# Substitutions in a nanobody directed at a transposase family protein

Target, a transposase family protein or one domain of it: MKSHQLLRCIFPDVLADYFDVVDIHESVSQFDFWLDERNFMEKSDHKLGTVSSYGFTSERVIQDFPLRGKAVYLHVRRRKWRDSSNGEIFTYSYDDLTAEGSRLSPEFVSFLKE

Starting nanobody: QVQLQESGGGLVQAGGSLRVSCAASGRTISDFYTAWFRQAPGKEREFLAAMVWGGLTLYGDSVRGRFTISRDYAKNSVDLQLDGLRPEDTAVYYCAAVDILGRIRNPESYDYWGQGTQVTVSS

The site centred on a target strand running from Asp20 to Glu26, with Phe31, Phe33 and Trp34 on another strand and Ser3, Leu6 and Leu7 in a helix. The nanobody's CDR3 loop lay along the first strand, its CDR2 loop met mostly hydrophobic side chains, and CDR1 reached target Glu26. Both chains are numbered sequentially, without an antibody numbering scheme.

All structures and binding outcomes were predicted from computer models, not measured. Each trial made substitutions in the nanobody and was compared with the template, the best design up to that point.

## Trial 1

Tyr33 to Asn in CDR1 and Leu101 to Phe in CDR3 lowered computed binding, and the template was kept. Tyr33 had hydrogen-bonded to target Glu26, while Leu101 had paired with that residue backbone to backbone. The variant could not be placed reliably, so the fate of these bonds was unknown.

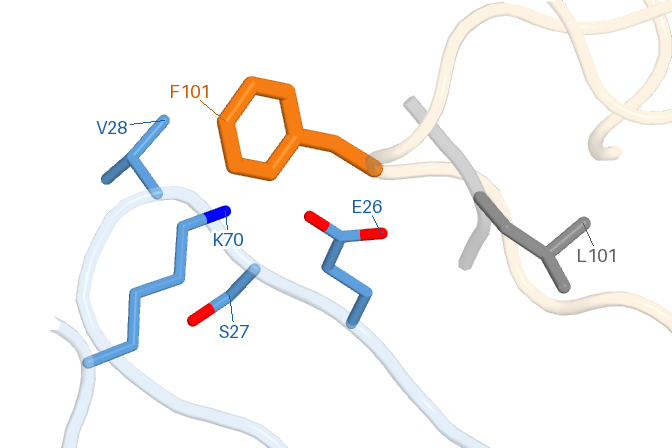
Leu101 to Phe, overlaid on the template's pose near target Glu26, Ser27, Val28 and Lys70, with the old side chain gray, the new one orange and target residues blue. Only one of the repeated predictions is pictured each time, with dashes for its possible hydrogen bonds; a bond that most other predictions lack is treated as absent in the text.

## Trial 2

With Leu58 to Val in CDR2 and Ile104 to Leu in CDR3, the modelled interface improved, and both were carried forward. Leu58 had spread across target Val21 through Ile24, whereas the smaller valine touched only Val21 and Val22. Position 104 kept its backbone bond to target Ile24 and moved its packing from Asp23 to Ile24. Matching hydrophobic side chains with hydrophobic partners may have helped, though neither substitution could be credited alone.

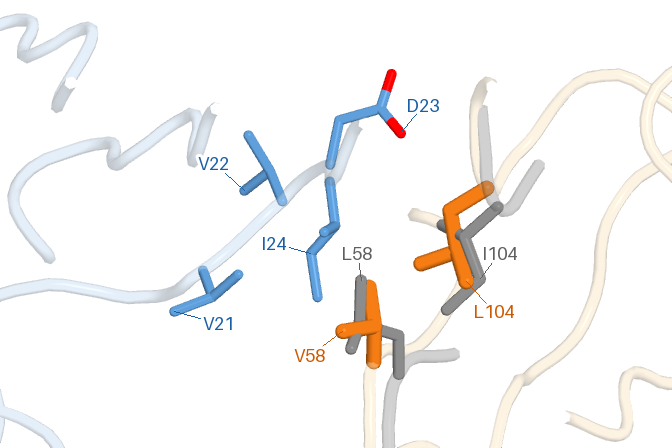
Leu58 to Val and Ile104 to Leu beside target Val21, Val22, Asp23 and Ile24.

## Trial 3

Arg105 to Ile in CDR3 raised computed binding and entered the template. The arginine had hydrogen-bonded to the backbone of target Val22 and rested against Asp23. Isoleucine retained the Asp23 packing, and the backbones of both Ile105 and Leu104 now bonded to Asp23, although Gly102 lost its bond to target Glu26. A compact, branched side chain may have settled this stretch of backbone against the strand.

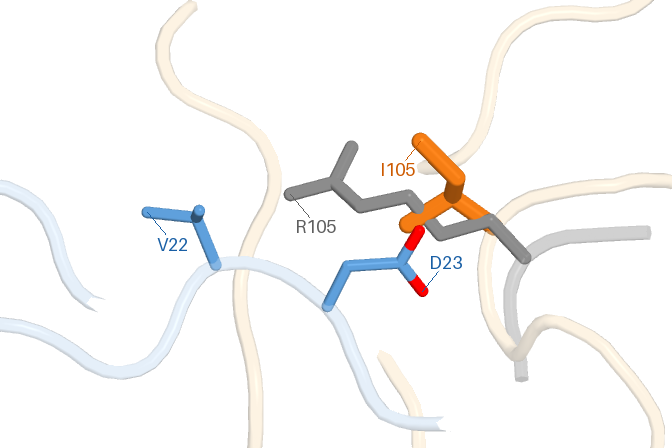
Arg105 to Ile beside target Val22 and Asp23.

## Trial 4

Arg103 to Gly in CDR3 sent computed binding sharply down and was rejected. The arginine had formed a salt bridge with target Asp23 while lying against His25 and Trp34. No dependable pose emerged for the variant, but glycine can supply neither charge nor side-chain packing, which probably explained the loss.

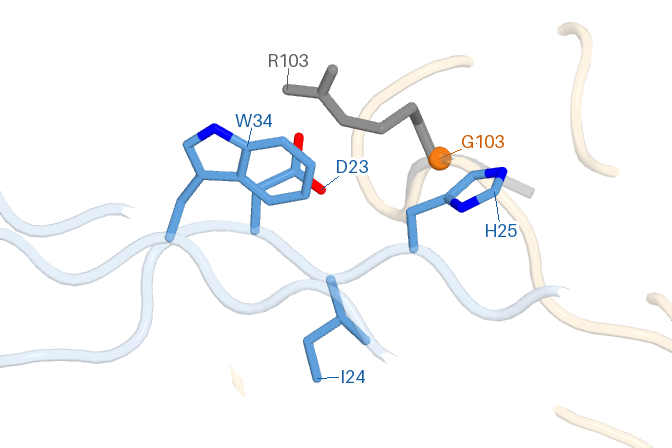
Arg103 to Gly, overlaid on the template's pose near target Asp23, Ile24, His25 and Trp34.

## Trial 5

After Arg103 to Tyr and Leu104 to Asn, the modelled interface deteriorated greatly, and the template stood. Tyrosine lacked the charge that had paired with target Asp23, and polar asparagine replaced a leucine packed against target Ile24. Either could have hurt, and the variant's position was too uncertain to tell.

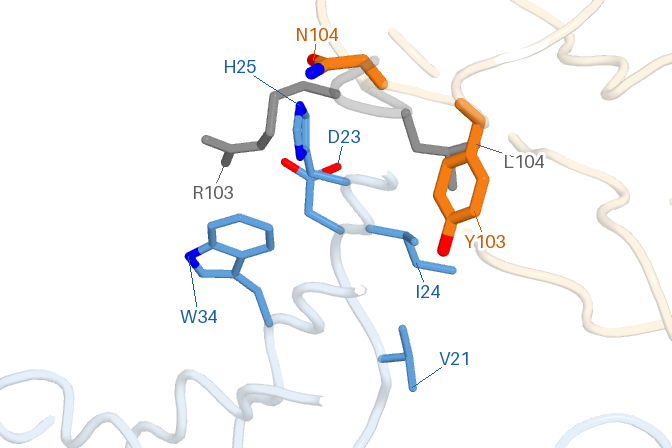
Arg103 to Tyr and Leu104 to Asn, overlaid on the template's pose near target Val21, Asp23, Ile24, His25 and Trp34.

## Trial 6

Leu56 to Asn in CDR2, together with Arg103 to Met, caused a large fall in computed binding and was discarded. Leu56 had made a hydrophobic contact with Leu7 of the target helix, a poor setting for an amide. Methionine is long like arginine but cannot form a salt bridge to target Asp23. Without a trustworthy pose, these explanations remained inferences.

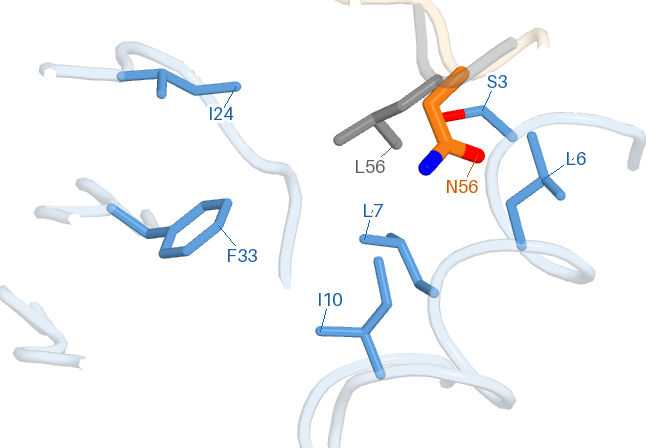
Leu56 to Asn, overlaid on the template's pose near target Ser3, Leu6, Leu7, Ile10, Ile24 and Phe33.

## Trial 7

Leu101 to Pro and Leu104 to Ile made the modelled interface much worse, so neither was kept. Both leucines had packed against target Ile24, and the variant found no convincing placement. Proline restricts the backbone and lacks an amide hydrogen, which may suit a strand-pairing loop poorly, but the pair also reversed an earlier substitution at 104.

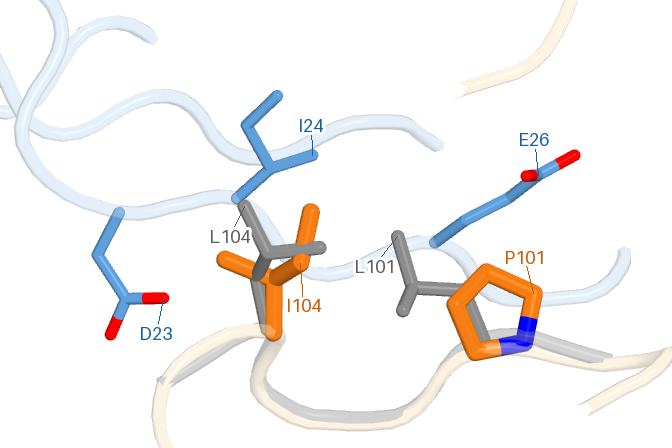
Leu101 to Pro and Leu104 to Ile, overlaid on the template's pose near target Asp23, Ile24 and Glu26.

## Trial 8

With Gly54 to Arg in CDR2 and Ile105 to Tyr, computed binding dropped steeply, and the template was unchanged. Gly54 had only grazed target Leu6, while Ile105 had packed and bonded against target Asp23. Both replacements were much larger and might have crowded the site, although no reliable pose was available to show this.

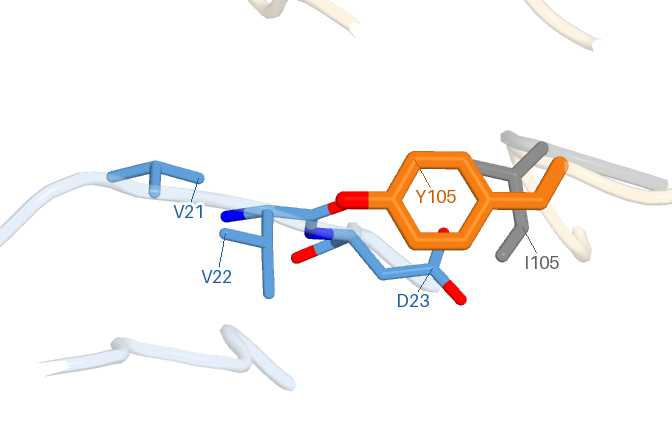
Ile105 to Tyr, overlaid on the template's pose near target Val21, Val22 and Asp23.

## Trial 9

Gly55 to Ile in CDR2 and Gly102 to Arg in CDR3 improved the modelled interface, giving a new template. Both glycines had scarcely met the target. Ile55 now packed against target Lys2 and Leu6, and Arg102 against His25. Nearby, the backbones of Leu101 and Arg103 gained bonds along the target strand, while Tyr33 lost its bond to target Glu26 and Trp53 lost contact with target Arg68. Filling unused space plausibly outweighed these losses.

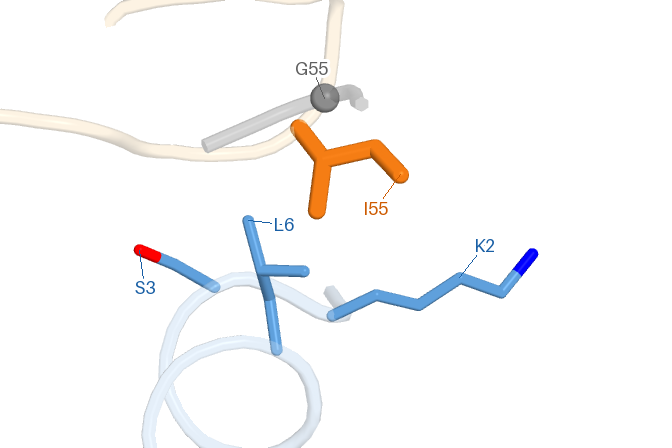
Gly55 to Ile beside target Lys2, Ser3 and Leu6.

## Trial 10

Computed binding went up with Asp99 to Glu and Leu101 to Thr in CDR3, and both were adopted. Position 99 had no persistent target contact before or after. Thr101 gave up the leucine's packing on target Ile24 and Glu26 but preserved the backbone bond to Glu26. Tyr33 regained its hydrogen bond and Trp53 packed against target Leu6 and Leu67, whereas Ile55 left target Lys2 and Arg103 lost its backbone bonds. The gain may therefore have been indirect.

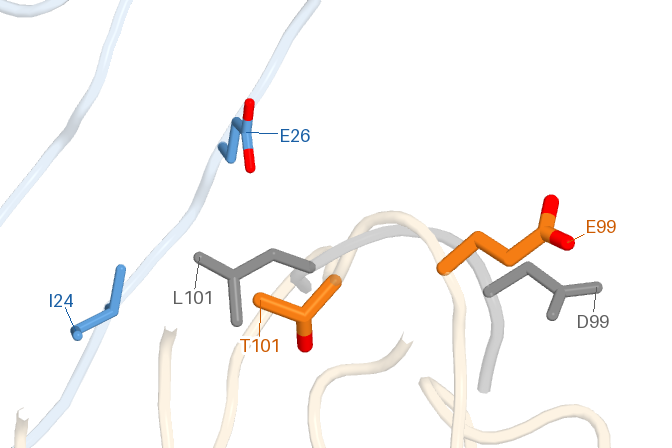
Asp99 to Glu and Leu101 to Thr, with target Ile24 and Glu26.

## Trial 11

Thr57 to Met in CDR2 and Arg103 to Tyr greatly reduced computed binding and were not retained. Met57 touched target Leu6 but lost the threonine's hydrogen bonding to Ser3. Tyr103 lay against target His25 and Trp34 without the salt bridge to Asp23. In both places, packing apparently failed to replace a polar interaction.

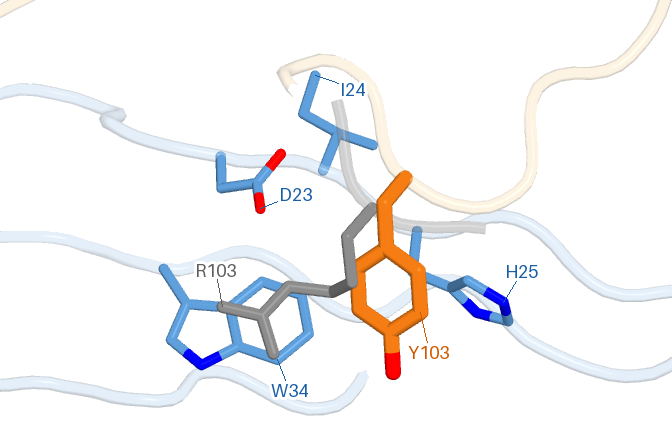
Arg103 to Tyr beside target Asp23, Ile24, His25 and Trp34.

## Trial 12

When Tyr33 to Phe was tried alone, the modelled interface deteriorated, and tyrosine stayed. Removing the hydroxyl ended the hydrogen bond to target Glu26, which the ring now only brushed. Ile100 also lost Glu26, and Trp53 lost target Leu6 and Leu67. In this template, the hydroxyl seemed to help position the neighbouring loops.

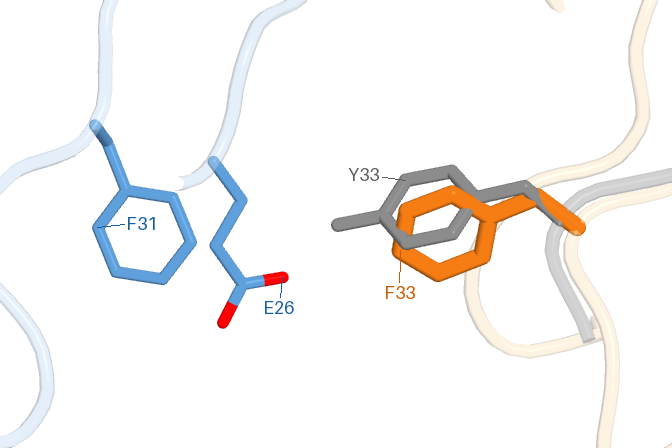
Tyr33 to Phe beside target Glu26 and Phe31.

## Trial 13

Ile105 to Tyr, this time by itself, drove computed binding far down and was rejected. The isoleucine had fitted against target Asp23, and the variant had no credible pose. Tyrosine was thus sufficient for a large loss, perhaps because its rigid ring could not be accommodated where flexible arginine and compact isoleucine had been.

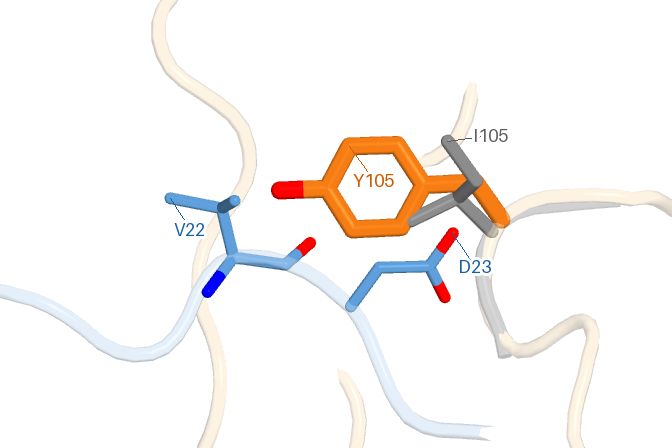
Ile105 to Tyr, overlaid on the template's pose near target Val22 and Asp23.

## Trial 14

Leu56 to Met and Val58 to Phe worsened the modelled interface severely, leaving the template in place. The original residues had packed against target Leu7 and against Val21 and Val22, respectively. Both replacements were hydrophobic, so shape or size was the likelier problem, but the variant could not be positioned with confidence.

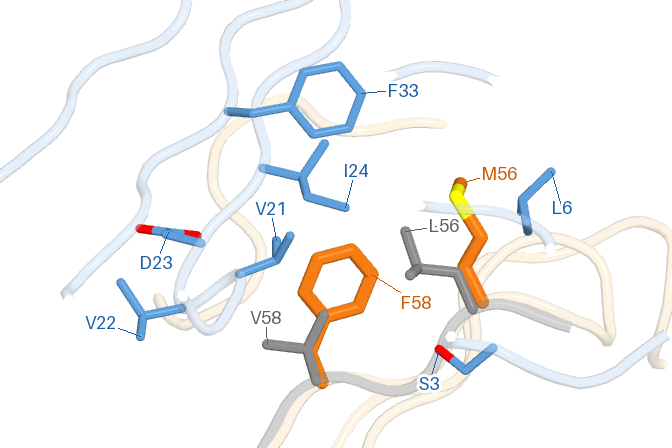
Leu56 to Met and Val58 to Phe, overlaid on the template's pose near target Ser3, Leu6, Val21 through Ile24 and Phe33.

## Trial 15

Tyr33 to Asn with Ile100 to Leu in CDR3 left computed binding about level, and the template was retained. Both positions lost their contact with target Glu26, and Trp53 and Leu104 also shed contacts. However, Thr101 now packed against target Ile24 and Glu26, and Arg103 gained a backbone bond to Ile24. This rearrangement may have compensated, suggesting that the Tyr33 hydrogen bond was useful but replaceable.

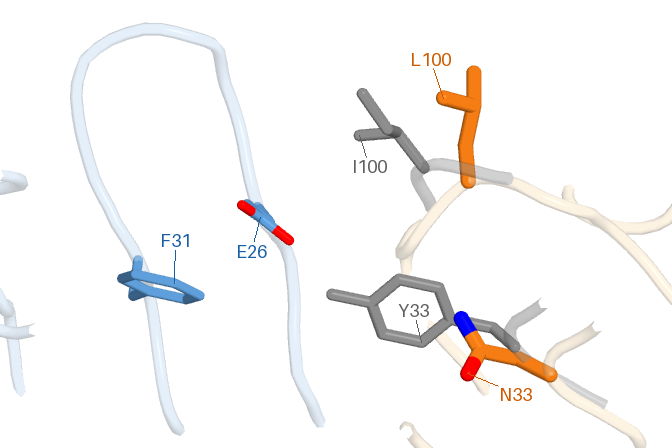
Tyr33 to Asn and Ile100 to Leu, with target Glu26 and Phe31.

## Trial 16

Following Val52 to Trp in CDR2 and Arg103 to Val, computed binding fell heavily, and both were dropped. A large ring replaced the small side chain touching target Ile24, and the charge facing target Asp23 was removed. The pose was unresolved, so crowding could not be distinguished from loss of the salt bridge.

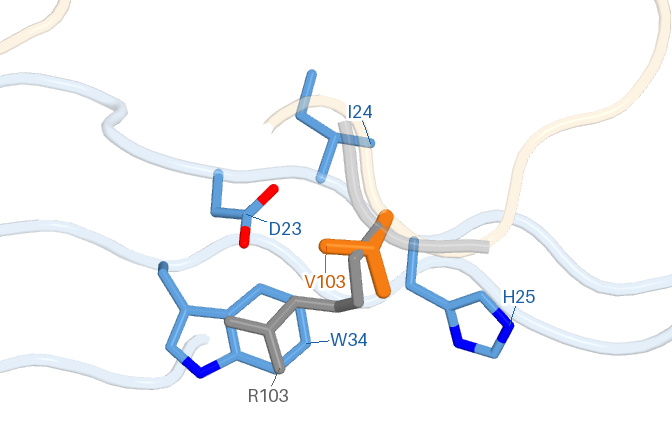
Arg103 to Val, overlaid on the template's pose near target Asp23, Ile24, His25 and Trp34.

## Trial 17

Arg103 to Leu and Ile105 to Val produced a marked deterioration of the modelled interface and were set aside. Both original residues had contacted target Asp23, and the variant gave no secure pose. The result resembled every other replacement of Arg103, so it said little about valine at 105.

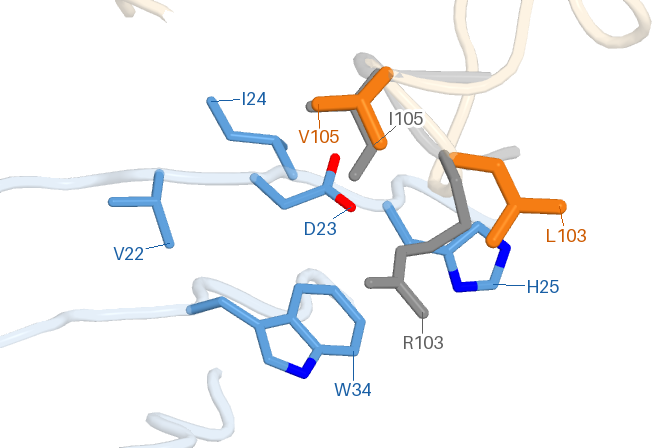
Arg103 to Leu and Ile105 to Val, overlaid on the template's pose near target Val22 through His25 and Trp34.

## Trial 18

Arg102 to Gly and Leu104 to Thr brought computed binding down substantially, and the template stood. Position 102 touched the target only lightly with either residue. Thr104 kept the leucine's contacts and added hydrogen bonds to target Asp23 and the Ile24 backbone. Meanwhile, Val52 lost target Ile24, Trp53 lost Leu6 and Thr57 lost its backbone bond to Ser3, although Leu56 and Val58 gained packing. The contacts did not clearly explain so large a decline.

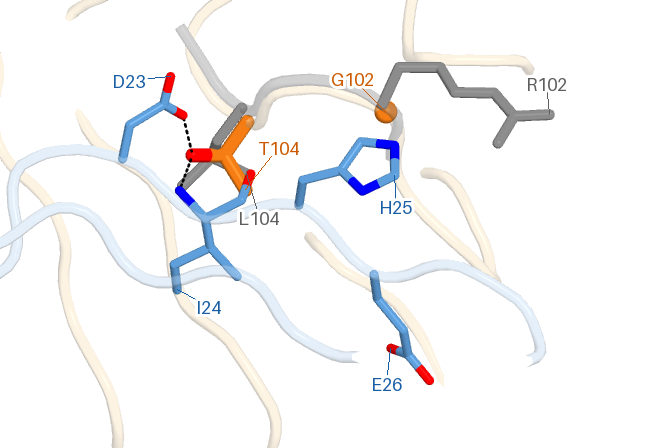
Arg102 to Gly and Leu104 to Thr beside target Asp23, Ile24, His25 and Glu26.

## The resulting design

The best design was the template from trial 10: QVQLQESGGGLVQAGGSLRVSCAASGRTISDFYTAWFRQAPGKEREFLAAMVWGILTVYGDSVRGRFTISRDYAKNSVDLQLDGLRPEDTAVYYCAAVEITRRLINPESYDYWGQGTQVTVSS

It carried Gly55 to Ile, Leu58 to Val, Asp99 to Glu, Leu101 to Thr, Gly102 to Arg, Ile104 to Leu and Arg105 to Ile. Its computed binding was far above that of the starting nanobody, and its interface was modelled with confidence.

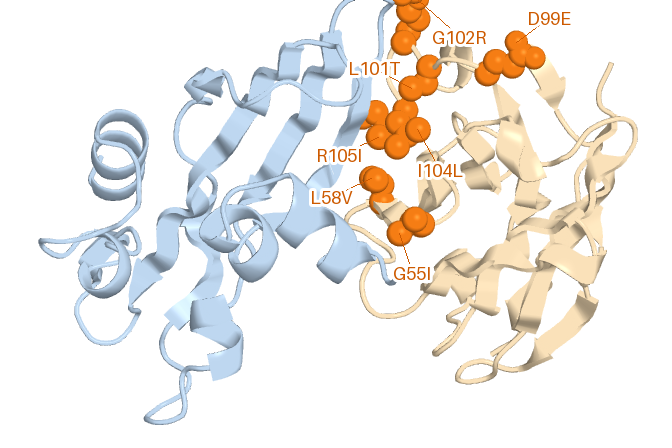
The final complex, with the target pale blue, the nanobody pale orange and side chains that differ from the start as orange spheres.

## What the target wants from a binder

The predictions favored a CDR3 lying along the target strand, with the backbones of nanobody residues 101, 104 and 105 bonded to target Glu26, Ile24 and Asp23. Position 103 called for arginine, which paired with target Asp23 and packed against Trp34. Every variant lacking it fared much worse, although only glycine was tested alone. Leucine at 104 and isoleucine at 105 supplied moderately sized hydrophobic packing.

In CDR2, the models favored hydrophobic coverage: Trp53, Ile55 and Leu56 against the target helix, and small valines at 52 and 58 against the strand. Polar partners completed the interface, with Thr57 at target Ser3, Tyr33 at target Glu26 and framework Arg64 in a salt bridge with target Asp20.

The clearest things to avoid were loss of Arg103, tyrosine at 105 and, less severely, phenylalanine at 33. Paired substitutions also cautioned against bulky residues at 52, 54 and 58, proline at 101, and polar residues at 56 or 104, even where these added hydrogen bonds.